Nanobody recognition of small nuclear ribonucleoprotein E

Small nuclear ribonucleoprotein E, a subunit of the spliceosomal Sm ring, offers a binding site where hydrophobic and charged groups lie side by side. Its strands carry aliphatic and aromatic side chains among aspartates and an arginine, a helix adds more nonpolar surface, and loops supply further charges. The chemical problem is to cover the nonpolar groups without leaving polar ones stripped of water and short of partners.

Target sequence: MSGRQQRVMVQPINVIFRHLQQKSKAIIWLYDNVEMRIHGRIIGFDEFMNVVVDEAEEVYAKDSKPRRSVGRILLKGDNITLIQPAQ

Starting nanobody sequence: EVQLVESGGGVVQPGGSLRLSCAASGFTSRIVLMYWYRQAAGIERELIASIFNTGFPYYVDSVKGRFTISRDNSENTMYLQMNSLRAEDTGLYYCAALKRSSPGSLSLDEYWGQGTLVTVSS

Predicted structure:
């Protein structure tokens, strides 16, 4: 199997499940774009960690660019390195 | 253009079962996620179950173990099997879907059906 969906950033499905249940904001780190993270609320996902993010914003490291609202988007699991709670 | 039409609602006794259907017209491989929401009188719509295009389901705690969401691609129809129905399940049940805005876009457009009424009465 390709390691990207299963090996590189395997998040326990229960963690993603918890974000959905709690309707809590998450911070999503991207494999090929370390300068930008997605902030938003996870409203759907699958076993490959493809996720639908609502109220999504592009948030740039060290405030290098203004935040940009991008609405509701699909993120492919193979581009996600980490999902964490927003604090 | 995606259009969603719900059916299968009705009146049932507590402990009974119903099967809701959501027929999608204009449905393509670009529909990413489909949902069932319900709305009781005076309350905002609440998500109760969703299904990704891969068939992966999600359920809220109040329906987990009683409801089963599924999709039949050959009939372009999503289903919600509702077992062990309770009075608090009474409400208007909406089908919703998220479709890519365009090929290659990450952005999603949301579509809603008109709703089908479920009444659980003793």

Residues are numbered sequentially along each chain, not by an antibody scheme. Each trial is compared with the parent sequence, meaning the best design up to that point. All structures and outcomes are computed, by predicting each complex and scoring its interface, and none is measured.

1. The CDR2 mutation p.Phe52Ser is expected to hurt. In the parent sequence, the phenyl ring lies against target Gly44, Phe45, Asp46, Asn50, Val52 and Leu74. With serine, the nanobody cannot be placed on the target with confidence, so there are no new contacts to compare. In this background, the broad cover of the ring apparently helps to seat the binder, and Phe52 stays.

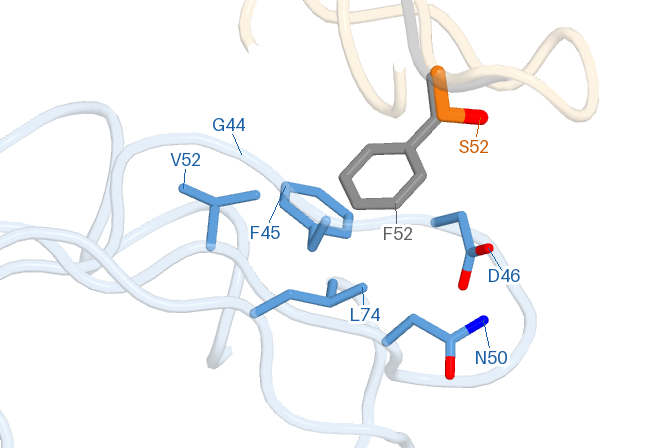
Binder p.Phe52Ser, overlaid on the parent pose, with the old side chain gray, the new one orange, and target Gly44, Phe45, Asp46, Asn50, Val52 and Leu74 blue. Throughout, dashed lines are the polar contacts of just the one model drawn; a bond that most other predictions lack is treated as absent in the text.

2. With p.Tyr58Asn in CDR2, the modelled interface is essentially unchanged in quality. Tyrosine rests on Phe17 and Leu20 of the target helix. Asparagine keeps Phe17, trades Leu20 for target Phe45 and hydrogen-bonds to the Phe45 backbone, while binder Leu33, Leu47 and Ser50 gain contacts with target Ile43. These gains plausibly offset the missing ring, but the mutation is not carried forward.

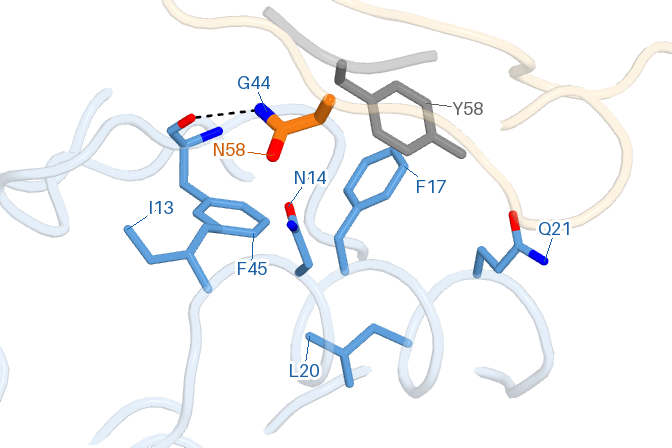
Binder p.Tyr58Asn among target residues including Phe17, Leu20 and Phe45.

3. The CDR3 variant p.Leu98Asp/p.Ser107Lys is predicted to bind better. Binder Leu98 touches target Val52 and Arg72; aspartate gives up Val52 but stays against Arg72 and forms a salt bridge with it. Binder residue 107 only grazes target Arg72 and Ile73, and Val70 too once it is lysine. Charge pairing is the likelier source of the gain, although the trial does not separate the mutations. Both enter the parent sequence.

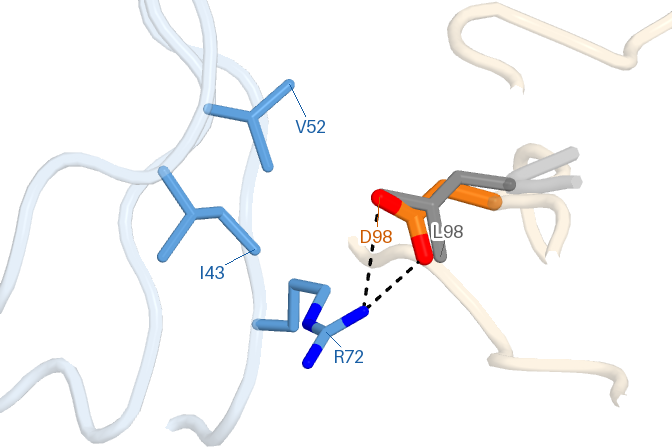
Binder p.Leu98Asp with target Ile43, Val52 and Arg72.

4. Under p.Tyr58Gly/p.Leu106Glu, in CDR2 and CDR3, the modelled interface deteriorates. Glycine loses the tyrosine's contact with target Phe17 and scarcely reaches Leu20. Glutamate preserves the main-chain hydrogen bond from binder position 106 to target Leu74, but binder Arg100 now lies near the like charge of target Lys76. Either an uncovered helix or repulsion could contribute, and neither mutation is kept.

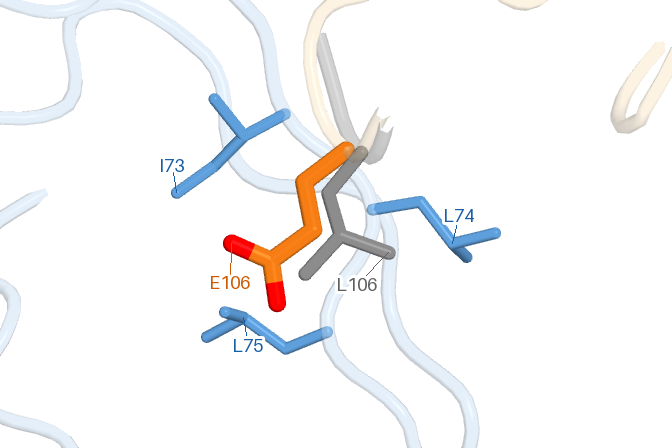
Binder p.Leu106Glu beside target Ile73, Leu74 and Leu75.

5. The modelled interaction gets stronger with p.Arg100Leu in CDR3. Arginine merely brushes target Leu74, whereas leucine settles against it. A compact nonpolar side chain presumably suits this hydrophobic neighbour better than a long, charged one, enough to outweigh a lost contact between binder Tyr35 and target Ile43. Leu100 joins the parent sequence.

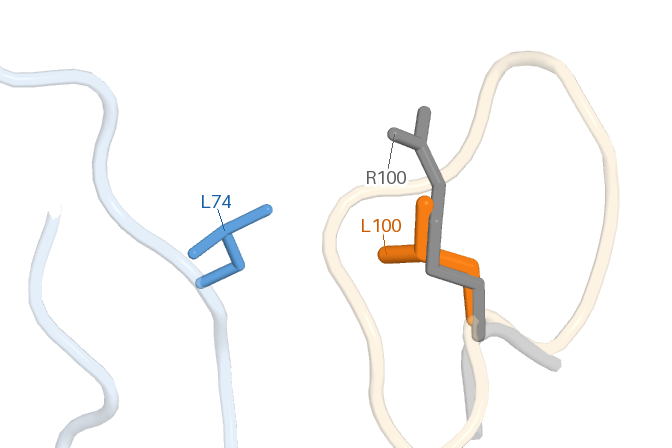
Binder p.Arg100Leu next to target Leu74.

6. The CDR3 mutation p.Lys107Met makes no appreciable difference by the score. Lysine skims target Val70, Arg72 and Ile73, while methionine makes fuller contact with Val70 and Ile73, and binder Leu106 comes to rest on target Leu74. The contacts do not explain why this extra packing earns nothing. The parent sequence retains Lys107.

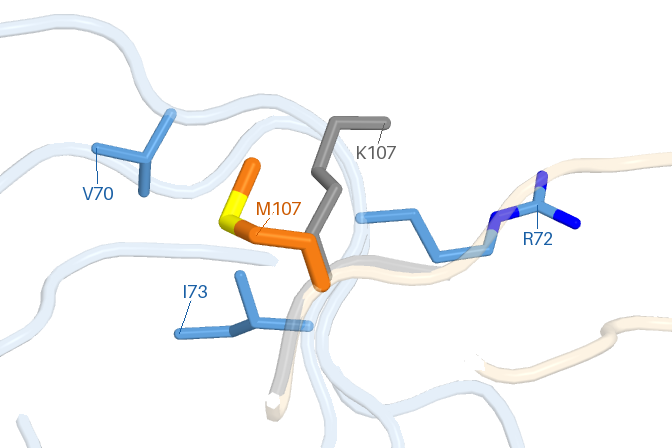
Binder p.Lys107Met with target Val70, Arg72 and Ile73.

7. With p.Phe56Leu in CDR2, the nanobody is predicted to bind far worse. The parent's ring lies along target Phe45, Asp46 and Glu47, where a strand runs into a loop, and the leucine variant yields no reliable binding geometry. Since leucine is also hydrophobic, the size and flat face of the ring probably matter here. Phe56 remains.

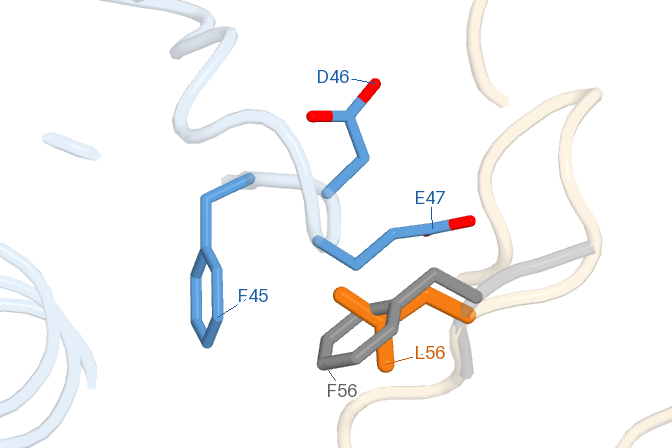
Binder p.Phe56Leu with target Phe45, Asp46 and Glu47.

8. The CDR3 variant p.Leu108Val is markedly inferior by the score. Leucine contacts target Val52, Arg72, Ile73 and Leu74, and its backbone hydrogen-bonds to that of Arg72. Valine keeps all of this except Val52. Elsewhere, binder Val32 and Asp98 lose their packing against target Leu74 and Arg72 respectively, while binder Tyr35 and Thr54 gain contacts with target Ile43 and Asp46. The shorter, beta-branched side chain seems unable to fill the same space, and it is rejected.

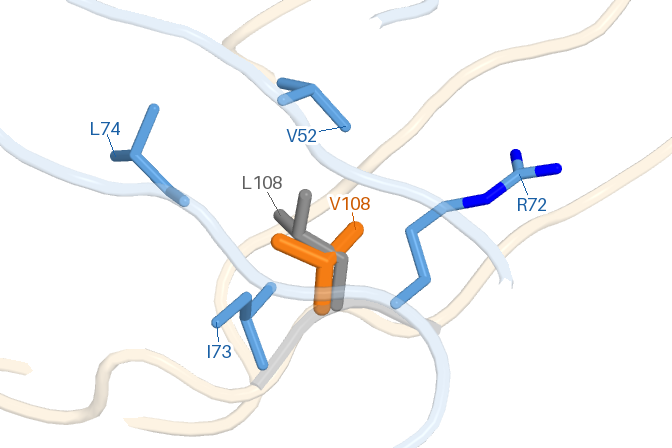
Binder p.Leu108Val among target Val52, Arg72, Ile73 and Leu74.

9. Introducing p.Phe56Arg is expected to hurt severely. The ring's contacts with target Phe45, Asp46 and Glu47 give way to a complex too uncertain to interpret. Arginine could in principle pair with the acidic residues, yet it fares much as leucine does, which suggests that complementary charge cannot replace aromatic packing at this position. The parent sequence stands.

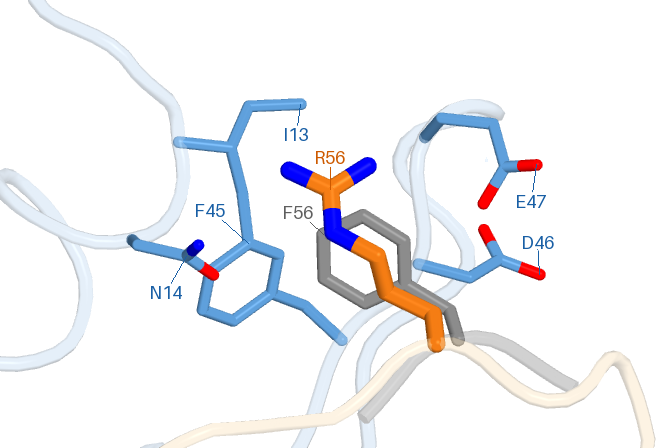
Binder p.Phe56Arg with target Ile13, Asn14, Phe45, Asp46 and Glu47.

10. The modelled interaction gets much weaker with p.Leu108Asp. Leucine sits among target Val52, Arg72, Ile73 and Leu74, but no dependable arrangement emerges for the aspartate variant. A carboxylate is costly to remove from water, and in such nonpolar surroundings the nearby arginine probably cannot repay that cost. Leu108 is retained.

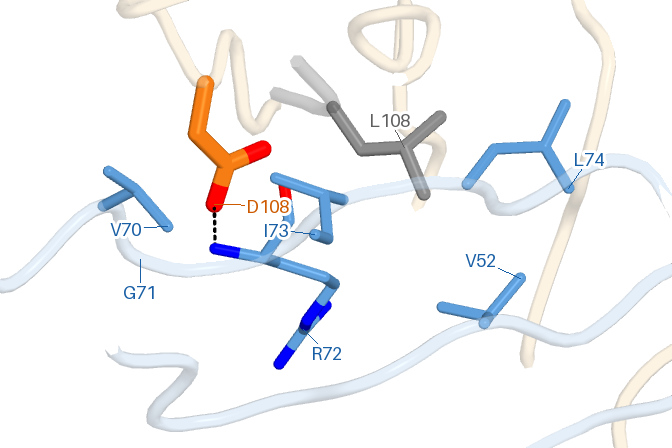
Binder p.Leu108Asp among target residues including Val52, Arg72, Ile73 and Leu74.

11. With p.Leu108Gln, the modelled interface deteriorates sharply. Leucine's contacts with target Val52 and the Arg72 to Leu74 stretch have no trustworthy counterpart in the variant. Glutamine is neutral and reaches farther than valine, so the substitutions at this position together imply a need for both length and hydrophobicity. The mutation is dropped.

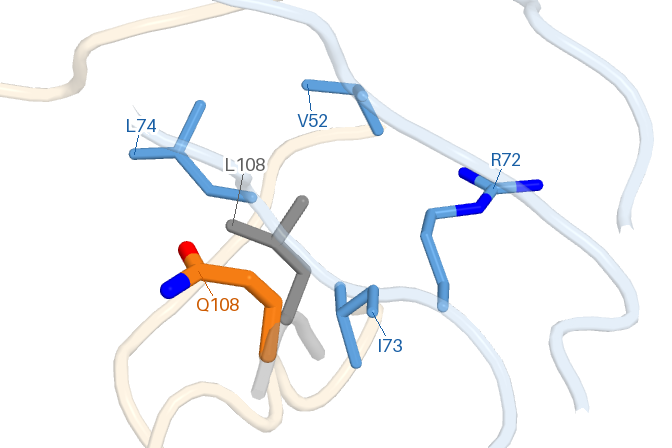
Binder p.Leu108Gln with target Val52, Arg72, Ile73 and Leu74.

12. Made in the current parent sequence, p.Phe52Ser is expected to help. The ring's broad footprint shrinks to a serine contact with target Asp46, joined by a new hydrogen bond to Glu47. Binder Leu33 and Tyr58 now both meet target Phe45, and binder Leu106 reaches target Lys76, although binder Val32 and Asp98 lose their packing against target Leu74 and Arg72. This parent differs from that of trial 1 only by Asp98, Leu100 and Lys107, so the altered CDR3 may hold the nanobody well enough for CDR2 to resettle around a small polar residue. Ser52 is carried forward.

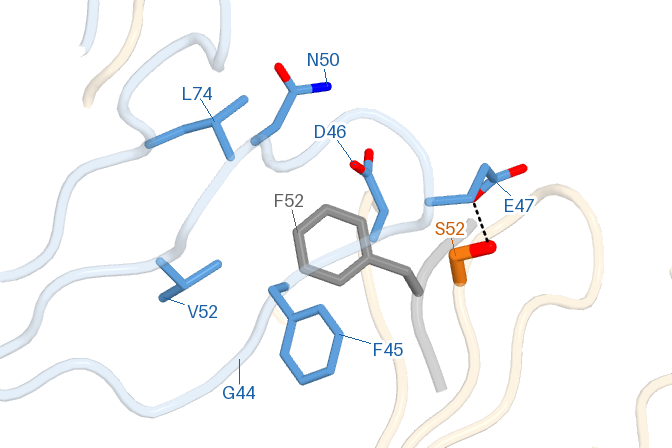
Binder p.Phe52Ser among target residues including Phe45, Asp46 and Glu47.

13. In the Ser52 background, p.Leu108Gln is predicted to bind far worse than the parent sequence. Leucine still contacts target Val52, Arg72, Ile73 and Leu74, and glutamine again leaves the binder's placement uncertain. The new CDR2 contacts appear not to relieve the need for a nonpolar anchor in CDR3, and Leu108 stays.

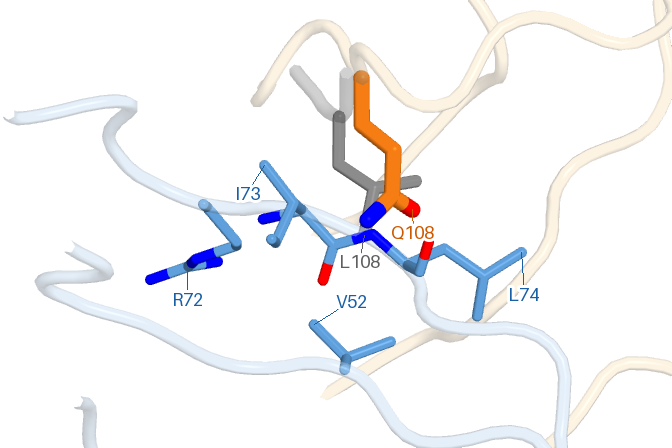
Binder p.Leu108Gln beside target Val52, Arg72, Ile73 and Leu74.

14. The pair p.Tyr35Asn/p.Tyr58Leu, in CDR1 and CDR2, is greatly inferior by the score. In the parent sequence, Tyr35 lightly touches target Ile43, Gly44 and Val52, while Tyr58 covers target Phe17, Leu20 and Phe45. The variant has no well-defined binding mode. Leucine may fit that patch poorly, or Tyr35 may support the surrounding loops, but the effects cannot be separated. Both tyrosines remain.

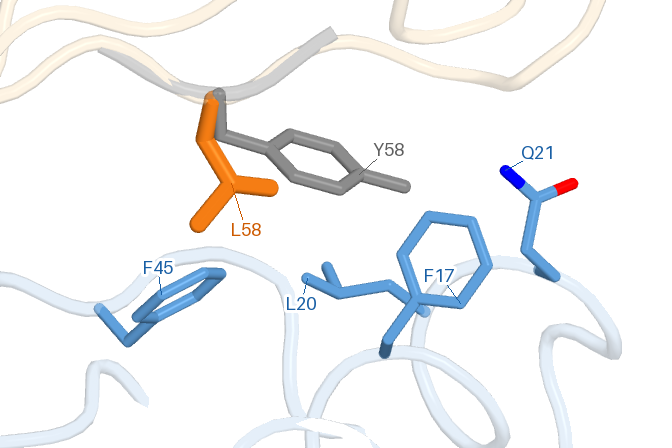
Binder p.Tyr58Leu, overlaid on the parent pose, with target Phe17, Leu20, Gln21 and Phe45.

15. After p.Leu106Ile in CDR3, the modelled interaction is about as strong as before. The side chain exchanges a contact with target Lys76 for one with Ile73, and the main-chain hydrogen bond to target Leu74 persists. This position seems to act largely through its backbone, which either isomer can supply. The parent sequence keeps Leu106.

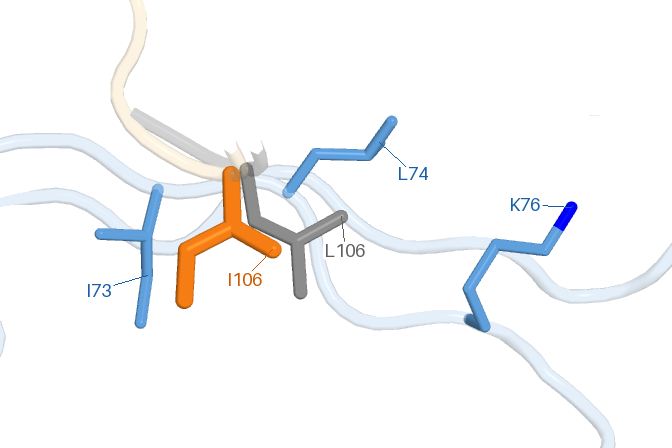
Binder p.Leu106Ile with target Ile73, Leu74 and Lys76.

16. The CDR3 combination p.Asp98Leu/p.Ser101Pro is expected to hurt badly. Binder Asp98 forms a salt bridge with target Arg72, Ser101 has no consistent target contact, and the variant cannot be positioned reliably. Leucine removes the charge pair, while proline restricts the backbone and may distort the loop. The starting design does form a modelled complex with Leu98, so the lost salt bridge need not be the whole cause. Neither mutation is adopted.

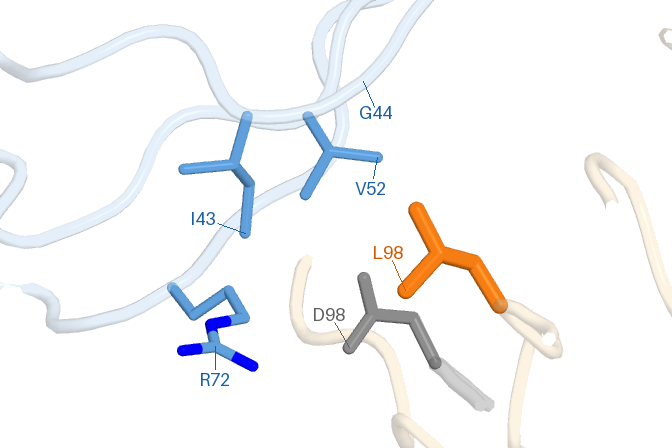
Binder p.Asp98Leu with target Ile43, Gly44, Val52 and Arg72.

The best design of the series is that of trial 12, which differs from the start by p.Phe52Ser/p.Leu98Asp/p.Arg100Leu/p.Ser107Lys. It is predicted to bind far better than the starting nanobody, and its interface is modelled with confidence.

Final nanobody sequence: EVQLVESGGGVVQPGGSLRLSCAASGFTSRIVLMYWYRQAAGIERELIASISNTGFPYYVDSVKGRFTISRDNSENTMYLQMNSLRAEDTGLYYCAADKLSSPGSLKLDEYWGQGTLVTVSS

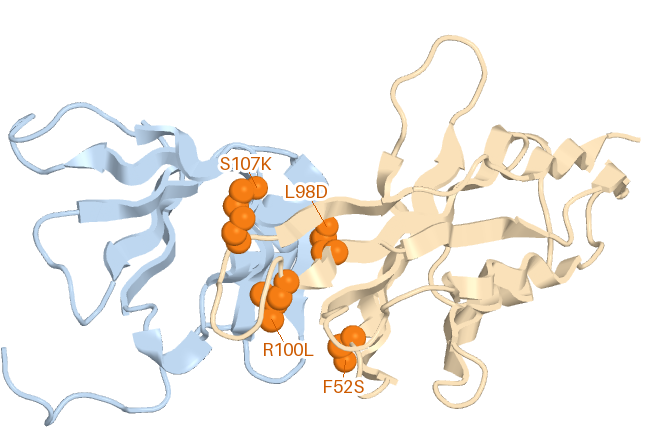
The whole final complex, with the target pale blue, the binder pale orange and the side chains that differ from the start as orange spheres.

Against this target, the predictions favor a CDR3 that pairs with a strand, through backbone hydrogen bonds from binder positions 106 and 108 to target Leu74 and Arg72. Leucine is preferred at binder position 108, where it also reaches target Val52, and at 100, where it covers target Leu74; position 106 accepts leucine or isoleucine. Binder Asp98 and Glu110 supply acidic partners for target Arg72, although neither is tested alone and Glu110 lies near the like charge of target Asp54.

In CDR2, the predictions favor an aromatic ring at position 56, lying along target Phe45 to Glu47, with the small polar Ser52 and Thr54 hydrogen-bonding to Glu47. Binder position 58 is served by tyrosine against target Phe17, Leu20 and Phe45, though asparagine does about as well in the starting background. The changes to avoid are short or polar side chains at 108, leucine or arginine at 56, and the joint replacement of Tyr35 and Tyr58 by asparagine and leucine. Serine at 52 is favored only with the altered CDR3, so the side chain there is best judged together with the rest of the interface.